Student: The target is tRNA(adenine(34)) deaminase from Halobacteria, and the binder is a nanobody, numbered sequentially along its chain.
Target: MGSRFLPRAVTDETRSGSDDGTDQETHLRRALDLAREAAANGNTPFGSLLVRDGEVIAESENTTRTEEDITAHPELKLARWAARELDDGDAAATTMYTSTEPCPMCAGAIAISGLGRVVYSVDGETASELAPGDDSTLTSDLLERVGEIEVVGPELEAEGKAVHRENWNDEES
Starting nanobody: QVQLVESGGALVQPGGSLRLSCAASGFTSPILVARWYRQAPGKEREWVAGMRVILGSISYEDSVKGRFTISRDDARNTVYLQMNSLKPEDTAVYYCNVNSSGSYWGQGTQVTVSS

In silico complex, binder last:
């Protein structure tokens, strides 16, 4: 169970489930797995990754509780990573896959970073309904209002909702 | 209504220069990213140069580095692409793309490099 305080670049021979494909569902399931890892580490259930040319180039999970940092959302950390590590052409060709629709804070960072595409599993309104009393997910969709980013979602909605239900039901227990 | 209008495309000889302009009108929100793309006949549109305004970063596709320069004139709300040492493989339709409160594309301007 590794530390997820900073985005992890994929630096070993780890590969996506497809050799050279753009398998959206595979990448989105990886985001859901990262969300489960965040929950297992005591954080809220959110995970994200960046893909370019069919290859995962960075991954992150929520660390807001373990870092005591309300901004430590996986999307924000990845947008910051992209701003530092990618030139504009690479950013424009990069897709973020994320377990839940980015909140307004993360949407702003994504837009500033120049990332070209976002695919999410559960929209913010649904996530808010599943986690009453938790403000880590907002219902607004600023990505479409800044308008420069291709946004796809919801996708794999049943699987994404299951991740939220598992986490929030356990916390009620 | 937001519009982008490219101009400056022409027929030039190899080794020549052109400056493309992308005049932006109707924008009420900050420009976040300005980019130039090009599309040669039978090819996919490819990114050429980008300016991430808030980050203050500029980058170029490898084949144009040192020859092309992206710039912006805030007072005229115009994005430029200065193209020097032009080669026949630079022949393409050049498109301006601006991201602000939406993603906007110009109509394109034809650049032809031929003797």
């Amino acid at each position: 169970m590794g530390s997820r305080f900073l985005p992890r670049a994929v630096t070993d021979e780890t590969r996506s489930g497809s050799d050279d494909g753009t398998d959206q569902e595979t990448h989105l399931r990886r985001a859901l797995d990262l969300a489960r890892e965040a929950a297992a580490n005591g954080n809220t259930p959110f995970g994200s990754l960046l893909v370019r040319d069919g290859e995962v180039i960075a991954e992150s999970e929520n660390t807001t509780r373990t870092e005591e940092d309300i901004t430590a959302h996986p999307e924000l950390k990845l947008a910051r990573w992209a701003a530092r590590e990618l030139d504009d052409g690479d950013a424009a060709a990069t897709t973020m896959y994320t377990s839940t629709e980015p909140c307004p804070m993360c949407a702003g960072a994504i837009a500033i970073s120049g990332l070209g595409r976002v695919v999410y599993s559960v929209d913010g309104e649904t996530a808010s309904e599943l986690a009453p009393g938790d403000d880590s997910t907002l219902t607004s969709d600023l990505l479409e209002r800044v308008g420069e980013i291709e946004v796809v979602g919801p996708e794999l909605e049943a699987e994404g909702k299951a991740v939220h239900r598992e986490n929030w039901n356990d916390e009620e227990s | 209504q937001v519009q982008l209008v490219e101009s400056g495309g022409a027929l030039v000889q190899p080794g020549g220069s052109l400056r493309l302009s992308c005049a932006a009108s109707g924008f009420t929100s900050p420009i976040l990213v300005a980019r130039w793309y090009r599309q040669a006949p039978g090819k996919e549109r490819e990114w050429v140069a980008g300016m991430r305004v808030i980050l203050g970063s500029i980058s170029y596709e490898d084949s144009v580095k040192g020859r092309f320069t992206i710039s912006r004139d805030d007072a005229r709300n115009t994005v430029y692409l200065q193209m020097n040492s032009l080669k026949p493989e630079d022949t393409a339709v050049y498109y301006c793309n601006v991201n602000s409160s939406g993603s906007y594309w110009g109509q394109g301007t034809q650049v032809t490099v031929s003797s």
Nothing here has been measured at the bench: the structures and every effect on binding are computed predictions.

Student: Take CDR1 first. Does R35K strengthen or weaken the complex with the target?

Tutor: Weakens it, by prediction. In the starting design, the binder's Arg35 forms a salt bridge with the target's Asp88, packs against Asp88 and Ala92, and hydrogen-bonds to the backbone of Gly114. With Lys35 the model no longer settles on a trustworthy docked arrangement. Lys keeps the positive charge, so charge alone is probably not enough here; Arg's larger polar head may be needed to serve all those partners. The starting design remains the current lead.

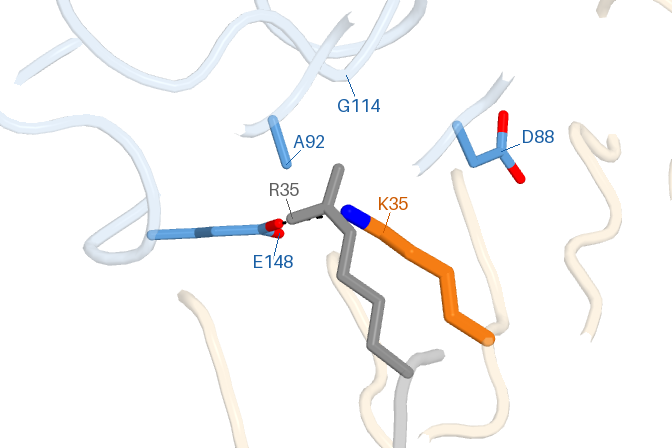
R35K in close-up, with the old side chain in gray, the new one in orange and target residues Asp88, Ala92, Gly114 and Glu148 in blue. Here and below, any dashes link polar atoms that lie close in one sampled model; the text counts only contacts that most of the models share.

Student: In CDR3, is the G102Y variant a stronger or weaker binder than the current lead?

Tutor: Weaker, according to the prediction. Gly102 makes only glancing contact with the target's Gly147 and Glu148, so little is lost directly. Yet with Tyr102 the model can't place the binder with any confidence. A likely reason is size: a bulky ring replaces a residue with no side chain, close to the target. The lead is unchanged.

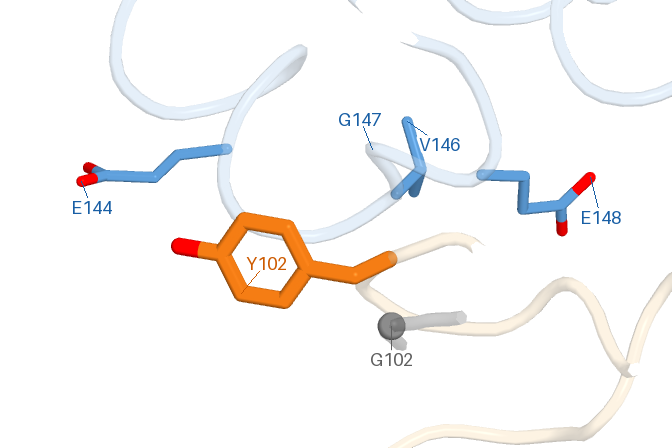
G102Y in close-up, with target residues Glu144, Val146, Gly147 and Glu148.

Student: Back to position 35. I'm worried R35I might wreck binding. Should I be?

Tutor: Yes, binding is predicted to worsen. Ile35 is uncharged and nonpolar, so it can't replace Arg35's salt bridge to Asp88 or its hydrogen bond to the backbone of Gly114. The modelled complex again has no dependable arrangement, which probably reflects those losses. Arg35 stays in the lead.

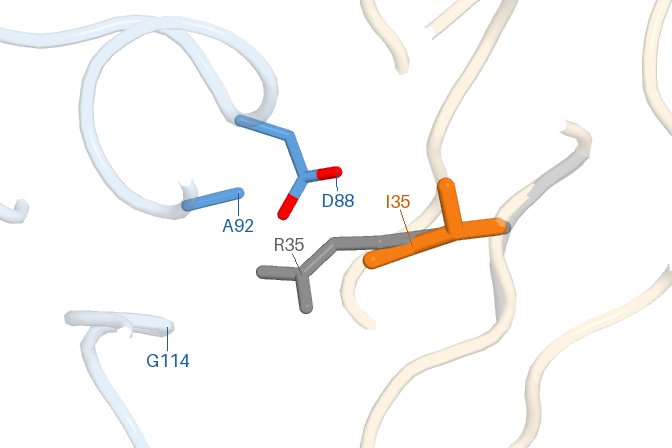
R35I in close-up, the variant laid onto the earlier design's pose, with target residues Asp88, Ala92 and Gly114.

Student: Does N99R, in CDR3, strengthen or weaken the complex with the target?

Tutor: Strengthens it, the prediction says. Asn99 only packs against the target's Glu148. Arg99 forms a salt bridge with Glu148, hydrogen-bonds to the backbone of Ala111 and Leu115, and packs against Ala111, Gly114, Val146 and Ile149. A long, positively charged side chain plausibly suits this spot, with an acid to pair with and neighbors within reach. Elsewhere, Ser103 gains packing on Gly147 while Arg35 loses its packing on Ala92. N99R is carried forward as the current lead.

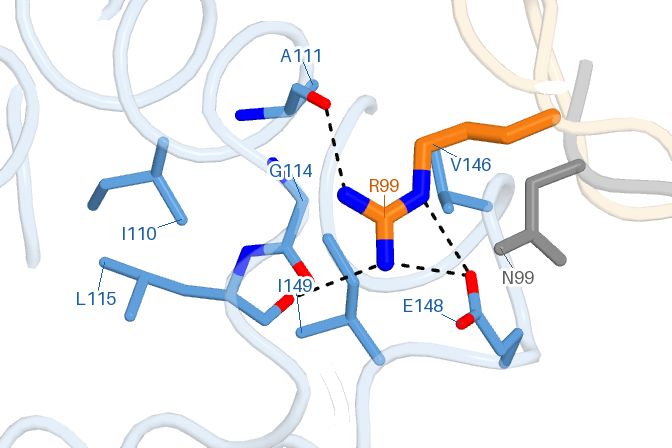
N99R in close-up, with target residues Ile110, Ala111, Gly114, Leu115, Val146, Glu148 and Ile149.

Student: With Arg99 in place, is the CDR2 variant I54L a stronger or weaker binder than the current lead?

Tutor: Neither; it is predicted to be about on par. Ile54 packs against the target's Ile112, and Leu54 does the same. The two side chains are similar in size and equally greasy, which probably explains why the swap matters so little. The lead keeps Ile54.

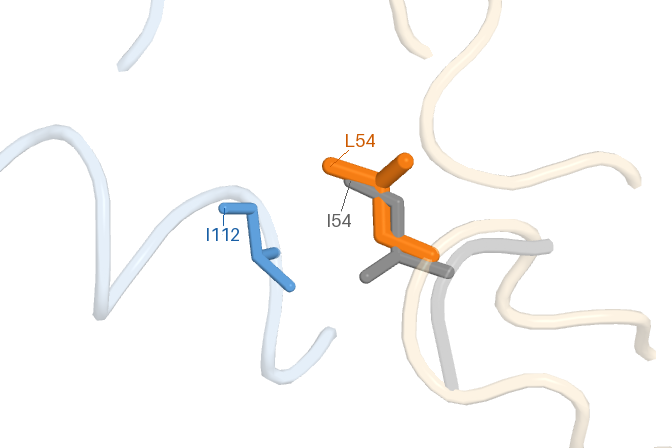
I54L in close-up, with target residue Ile112.

Student: I'm worried S59Y, also in CDR2, might wreck binding. Should I be?

Tutor: Yes, binding is predicted to be far worse. Ser59 is small, packs against the target's Asp87 and hydrogen-bonds to the backbone of Asp88. Put Tyr there and the model finds no reliable way to dock the binder. The ring is probably too big for a place that a small side chain fills. Ser59 stays.

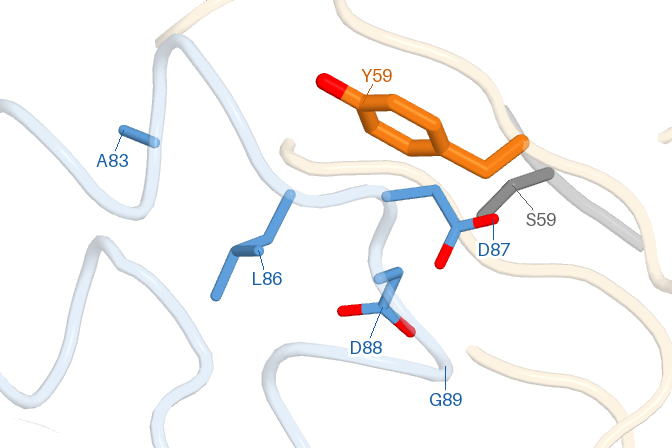
S59Y in close-up, with target residues Ala83, Leu86, Asp87, Asp88 and Gly89.

Student: Does L55Y, next to Ile54, strengthen or weaken the complex with the target?

Tutor: Weakens it, by a large predicted margin. Leu55 packs against the target's Ala83, while the Tyr55 version has no docked arrangement the model can stand behind. Tyr is larger and carries a polar hydroxyl, so it may fit this greasy contact poorly, though the model doesn't show which feature matters. Leu55 stays in the lead.

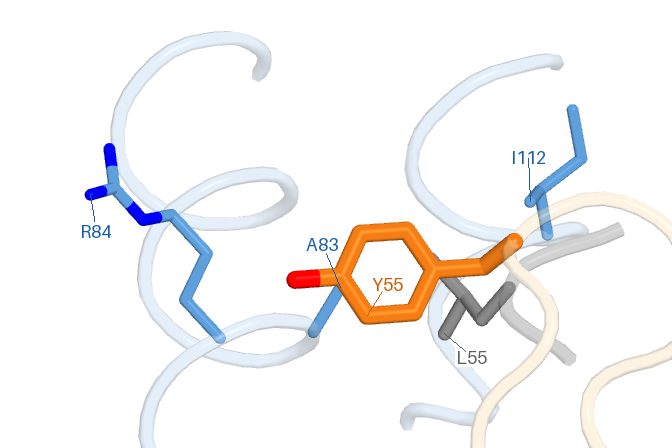
L55Y in close-up, with target residues Ala83, Arg84 and Ile112.

Student: Back at position 59, is the S59F variant a stronger or weaker binder than the current lead?

Tutor: Weaker, and far weaker as predicted. Phe59 can't replace Ser59's hydrogen bond to the backbone of Asp88, and once more the docked arrangement is unreliable. Phe lacks Tyr's hydroxyl but shares its bulky ring, so size is the likelier common problem. The lead still has Ser59.

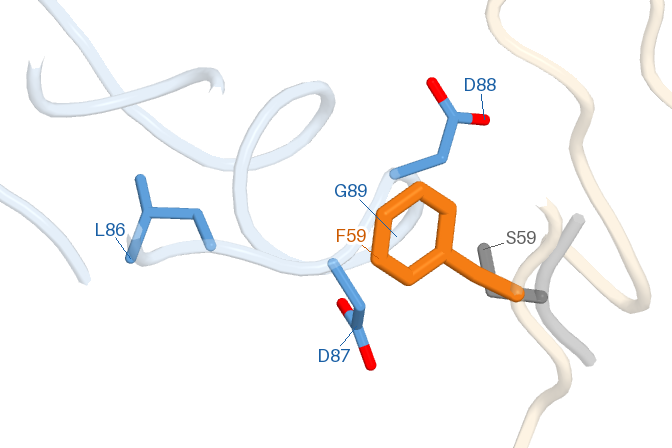
S59F in close-up, with target residues Leu86, Asp87, Asp88 and Gly89.

Student: In CDR3 again, I'm worried N97R might wreck binding. Should I be?

Tutor: No, it should enhance it, and the predicted gain is large. Asn97 only brushes the target's Glu148; Arg97 packs against it. Other binder residues shift too: Arg35 now packs on Ala92 and Glu148, and Arg52 gains a salt bridge with Asp88. A larger side chain seems to suit position 97 better than Asn, but the contacts don't show how much each change contributes. N97R joins N99R in the current lead.

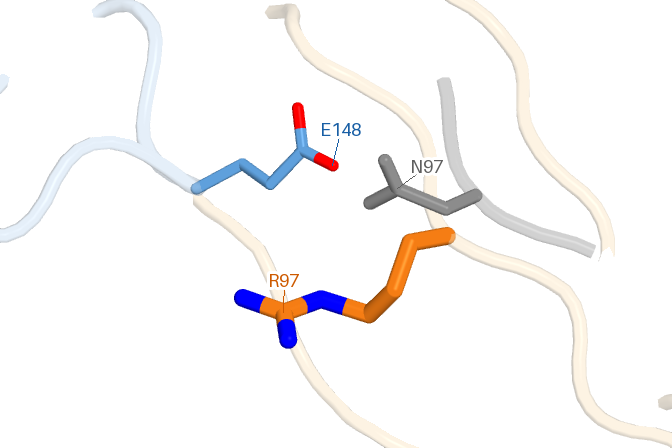
N97R in close-up, with target residue Glu148.

Student: Does R97Y, at that same position, strengthen or weaken the complex with the target?

Tutor: Does neither, by prediction. That is surprising, because Tyr97 has no lasting contact with the target, Arg35 loses its packing and salt bridge with Glu148, and Arg52 trades its salt bridge with Asp88 for packing on Asp87. The contacts don't explain the tie. It does suggest that a positive charge at 97 isn't essential. The lead keeps Arg97.

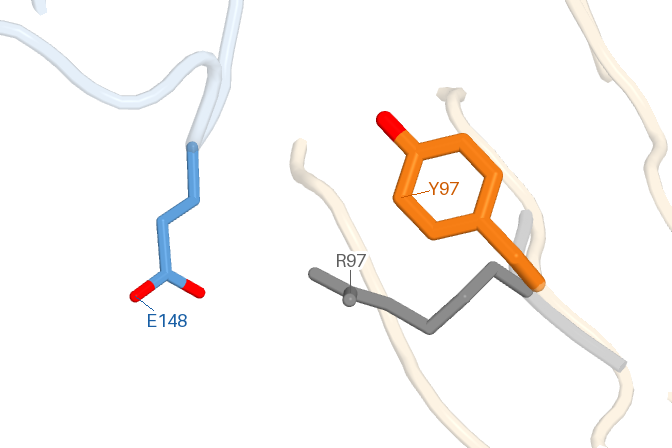
R97Y in close-up, with target residue Glu148.

Student: Is the V98W variant, one residue along, a stronger or weaker binder than the current lead?

Tutor: Stronger, the prediction says. The contacts give no reason: Val98 and Trp98 both only graze the target's Glu148, and Arg35 even loses its packing there. V98W is carried forward, so the current lead now has Arg97, Trp98 and Arg99.

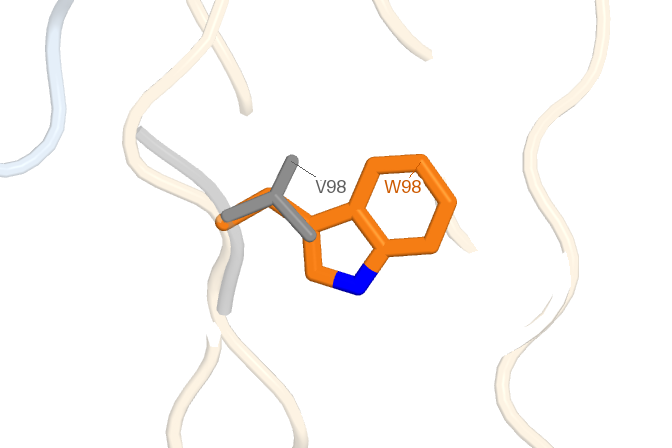
V98W in close-up, with no target residue near enough to be drawn.

Student: I'm worried R99G might wreck binding. Should I be?

Tutor: Yes, binding is predicted to worsen. Arg99's salt bridge with Glu148, its hydrogen bonds to the backbone of Ala111 and Leu115, and its packing all go; Gly99 merely skims Arg145, Val146 and Gly147. Arg97 picks up a salt bridge with Glu148, but that apparently doesn't make up for a missing side chain at 99. The backbone hydrogen bonds from Ser100 to Val146 and from Gly102 to Arg145 vanish as well. Arg99 stays.

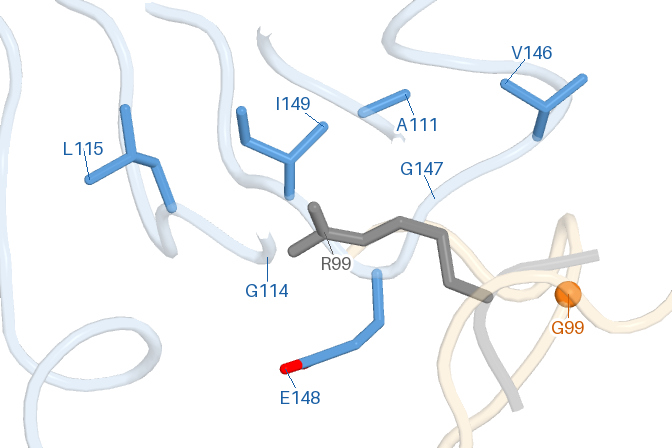
R99G in close-up, with target residues Ala111, Gly114, Leu115, Val146, Gly147, Glu148 and Ile149.

Student: Does S100K, beside it, strengthen or weaken the complex with the target?

Tutor: Weakens it, in the model's estimate. Ser100's backbone hydrogen-bonds to the backbone of the target's Val146, and that link is lost. Lys100 sits near three acids, Glu144, Glu148 and Glu150, but touches them only lightly. Arg99 also gives up its contacts with Ala111 and its packing on Gly114. The longer side chain may disturb this tightly packed stretch. The lead keeps Ser100.

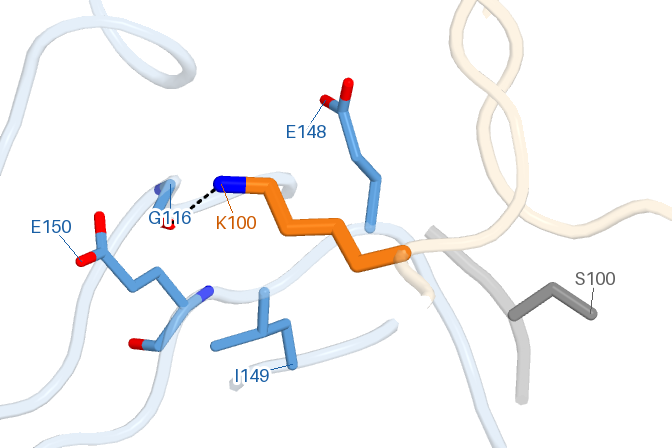
S100K in close-up, the old binder laid onto the new pose, with target residues Gly116, Glu148, Ile149 and Glu150.

Student: Is the G102N variant a stronger or weaker binder than the current lead?

Tutor: Neither; the prediction puts it about level. Gly102's backbone hydrogen-bonds to the backbone of Arg145 and Val146, and Asn102 keeps the bond to Arg145. Asn is much smaller than the Tyr tried here earlier, which may be why it is tolerated. The lead keeps Gly102.

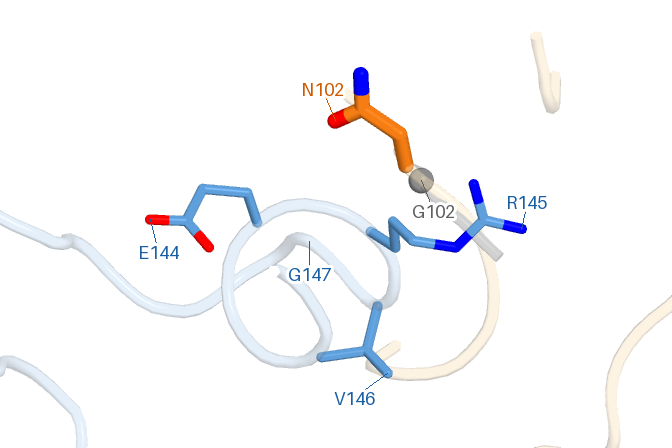
G102N in close-up, with target residues Glu144, Arg145, Val146 and Gly147.

Student: I'm worried R99F might wreck binding. Should I be?

Tutor: Yes, binding is predicted to be far worse. Phe99 still packs against Glu148 and Ile149, but it has no charge to pair with Glu148 and can't make Arg99's hydrogen bonds. Arg52's salt bridge with Asp88 and Ser100's backbone bond to Val146 are lost too. Greasy bulk is probably no substitute for Arg's charge and polarity here.

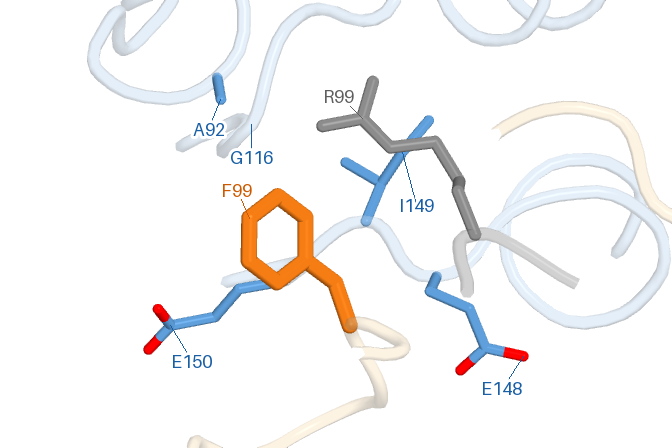
R99F in close-up, the old binder laid onto the new pose, with target residues Ala92, Gly116, Glu148, Ile149 and Glu150.

Student: So which design comes out best?

Tutor: The one carrying N97R, V98W and N99R, predicted to bind far better than the starting nanobody.
Best design: QVQLVESGGALVQPGGSLRLSCAASGFTSPILVARWYRQAPGKEREWVAGMRVILGSISYEDSVKGRFTISRDDARNTVYLQMNSLKPEDTAVYYCRWRSSGSYWGQGTQVTVSS

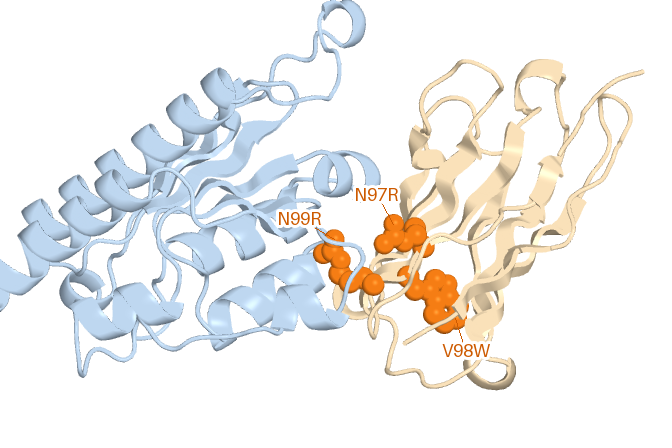
The whole final complex, with the target in pale blue, the binder in pale orange and the side chains that differ from the start as orange spheres.

Student: What does this target want from a binder, then?

Tutor: The predictions favor positive charge facing its acids, Asp88 and Glu148. Position 35 wants Arg specifically, since both Lys and Ile do worse. Position 99 also wants Arg: Asn, Gly and Phe all fall short. Position 59 should stay small and polar, as Ser is; avoid aromatic rings there. Position 55 favors Leu over Tyr, and 54 accepts either Ile or Leu against Ile112. Keep Ser at 100 rather than Lys, and keep 102 small: Gly and Asn are level, while Tyr hurts. At 97, Arg and Tyr come out even, and Arg is well ahead of Asn, so charge there looks optional. Trp at 98 is favored over Val for reasons the contacts don't reveal. Trp47 and Arg52 also touch Asp88, but no swap tests them, so their importance remains open.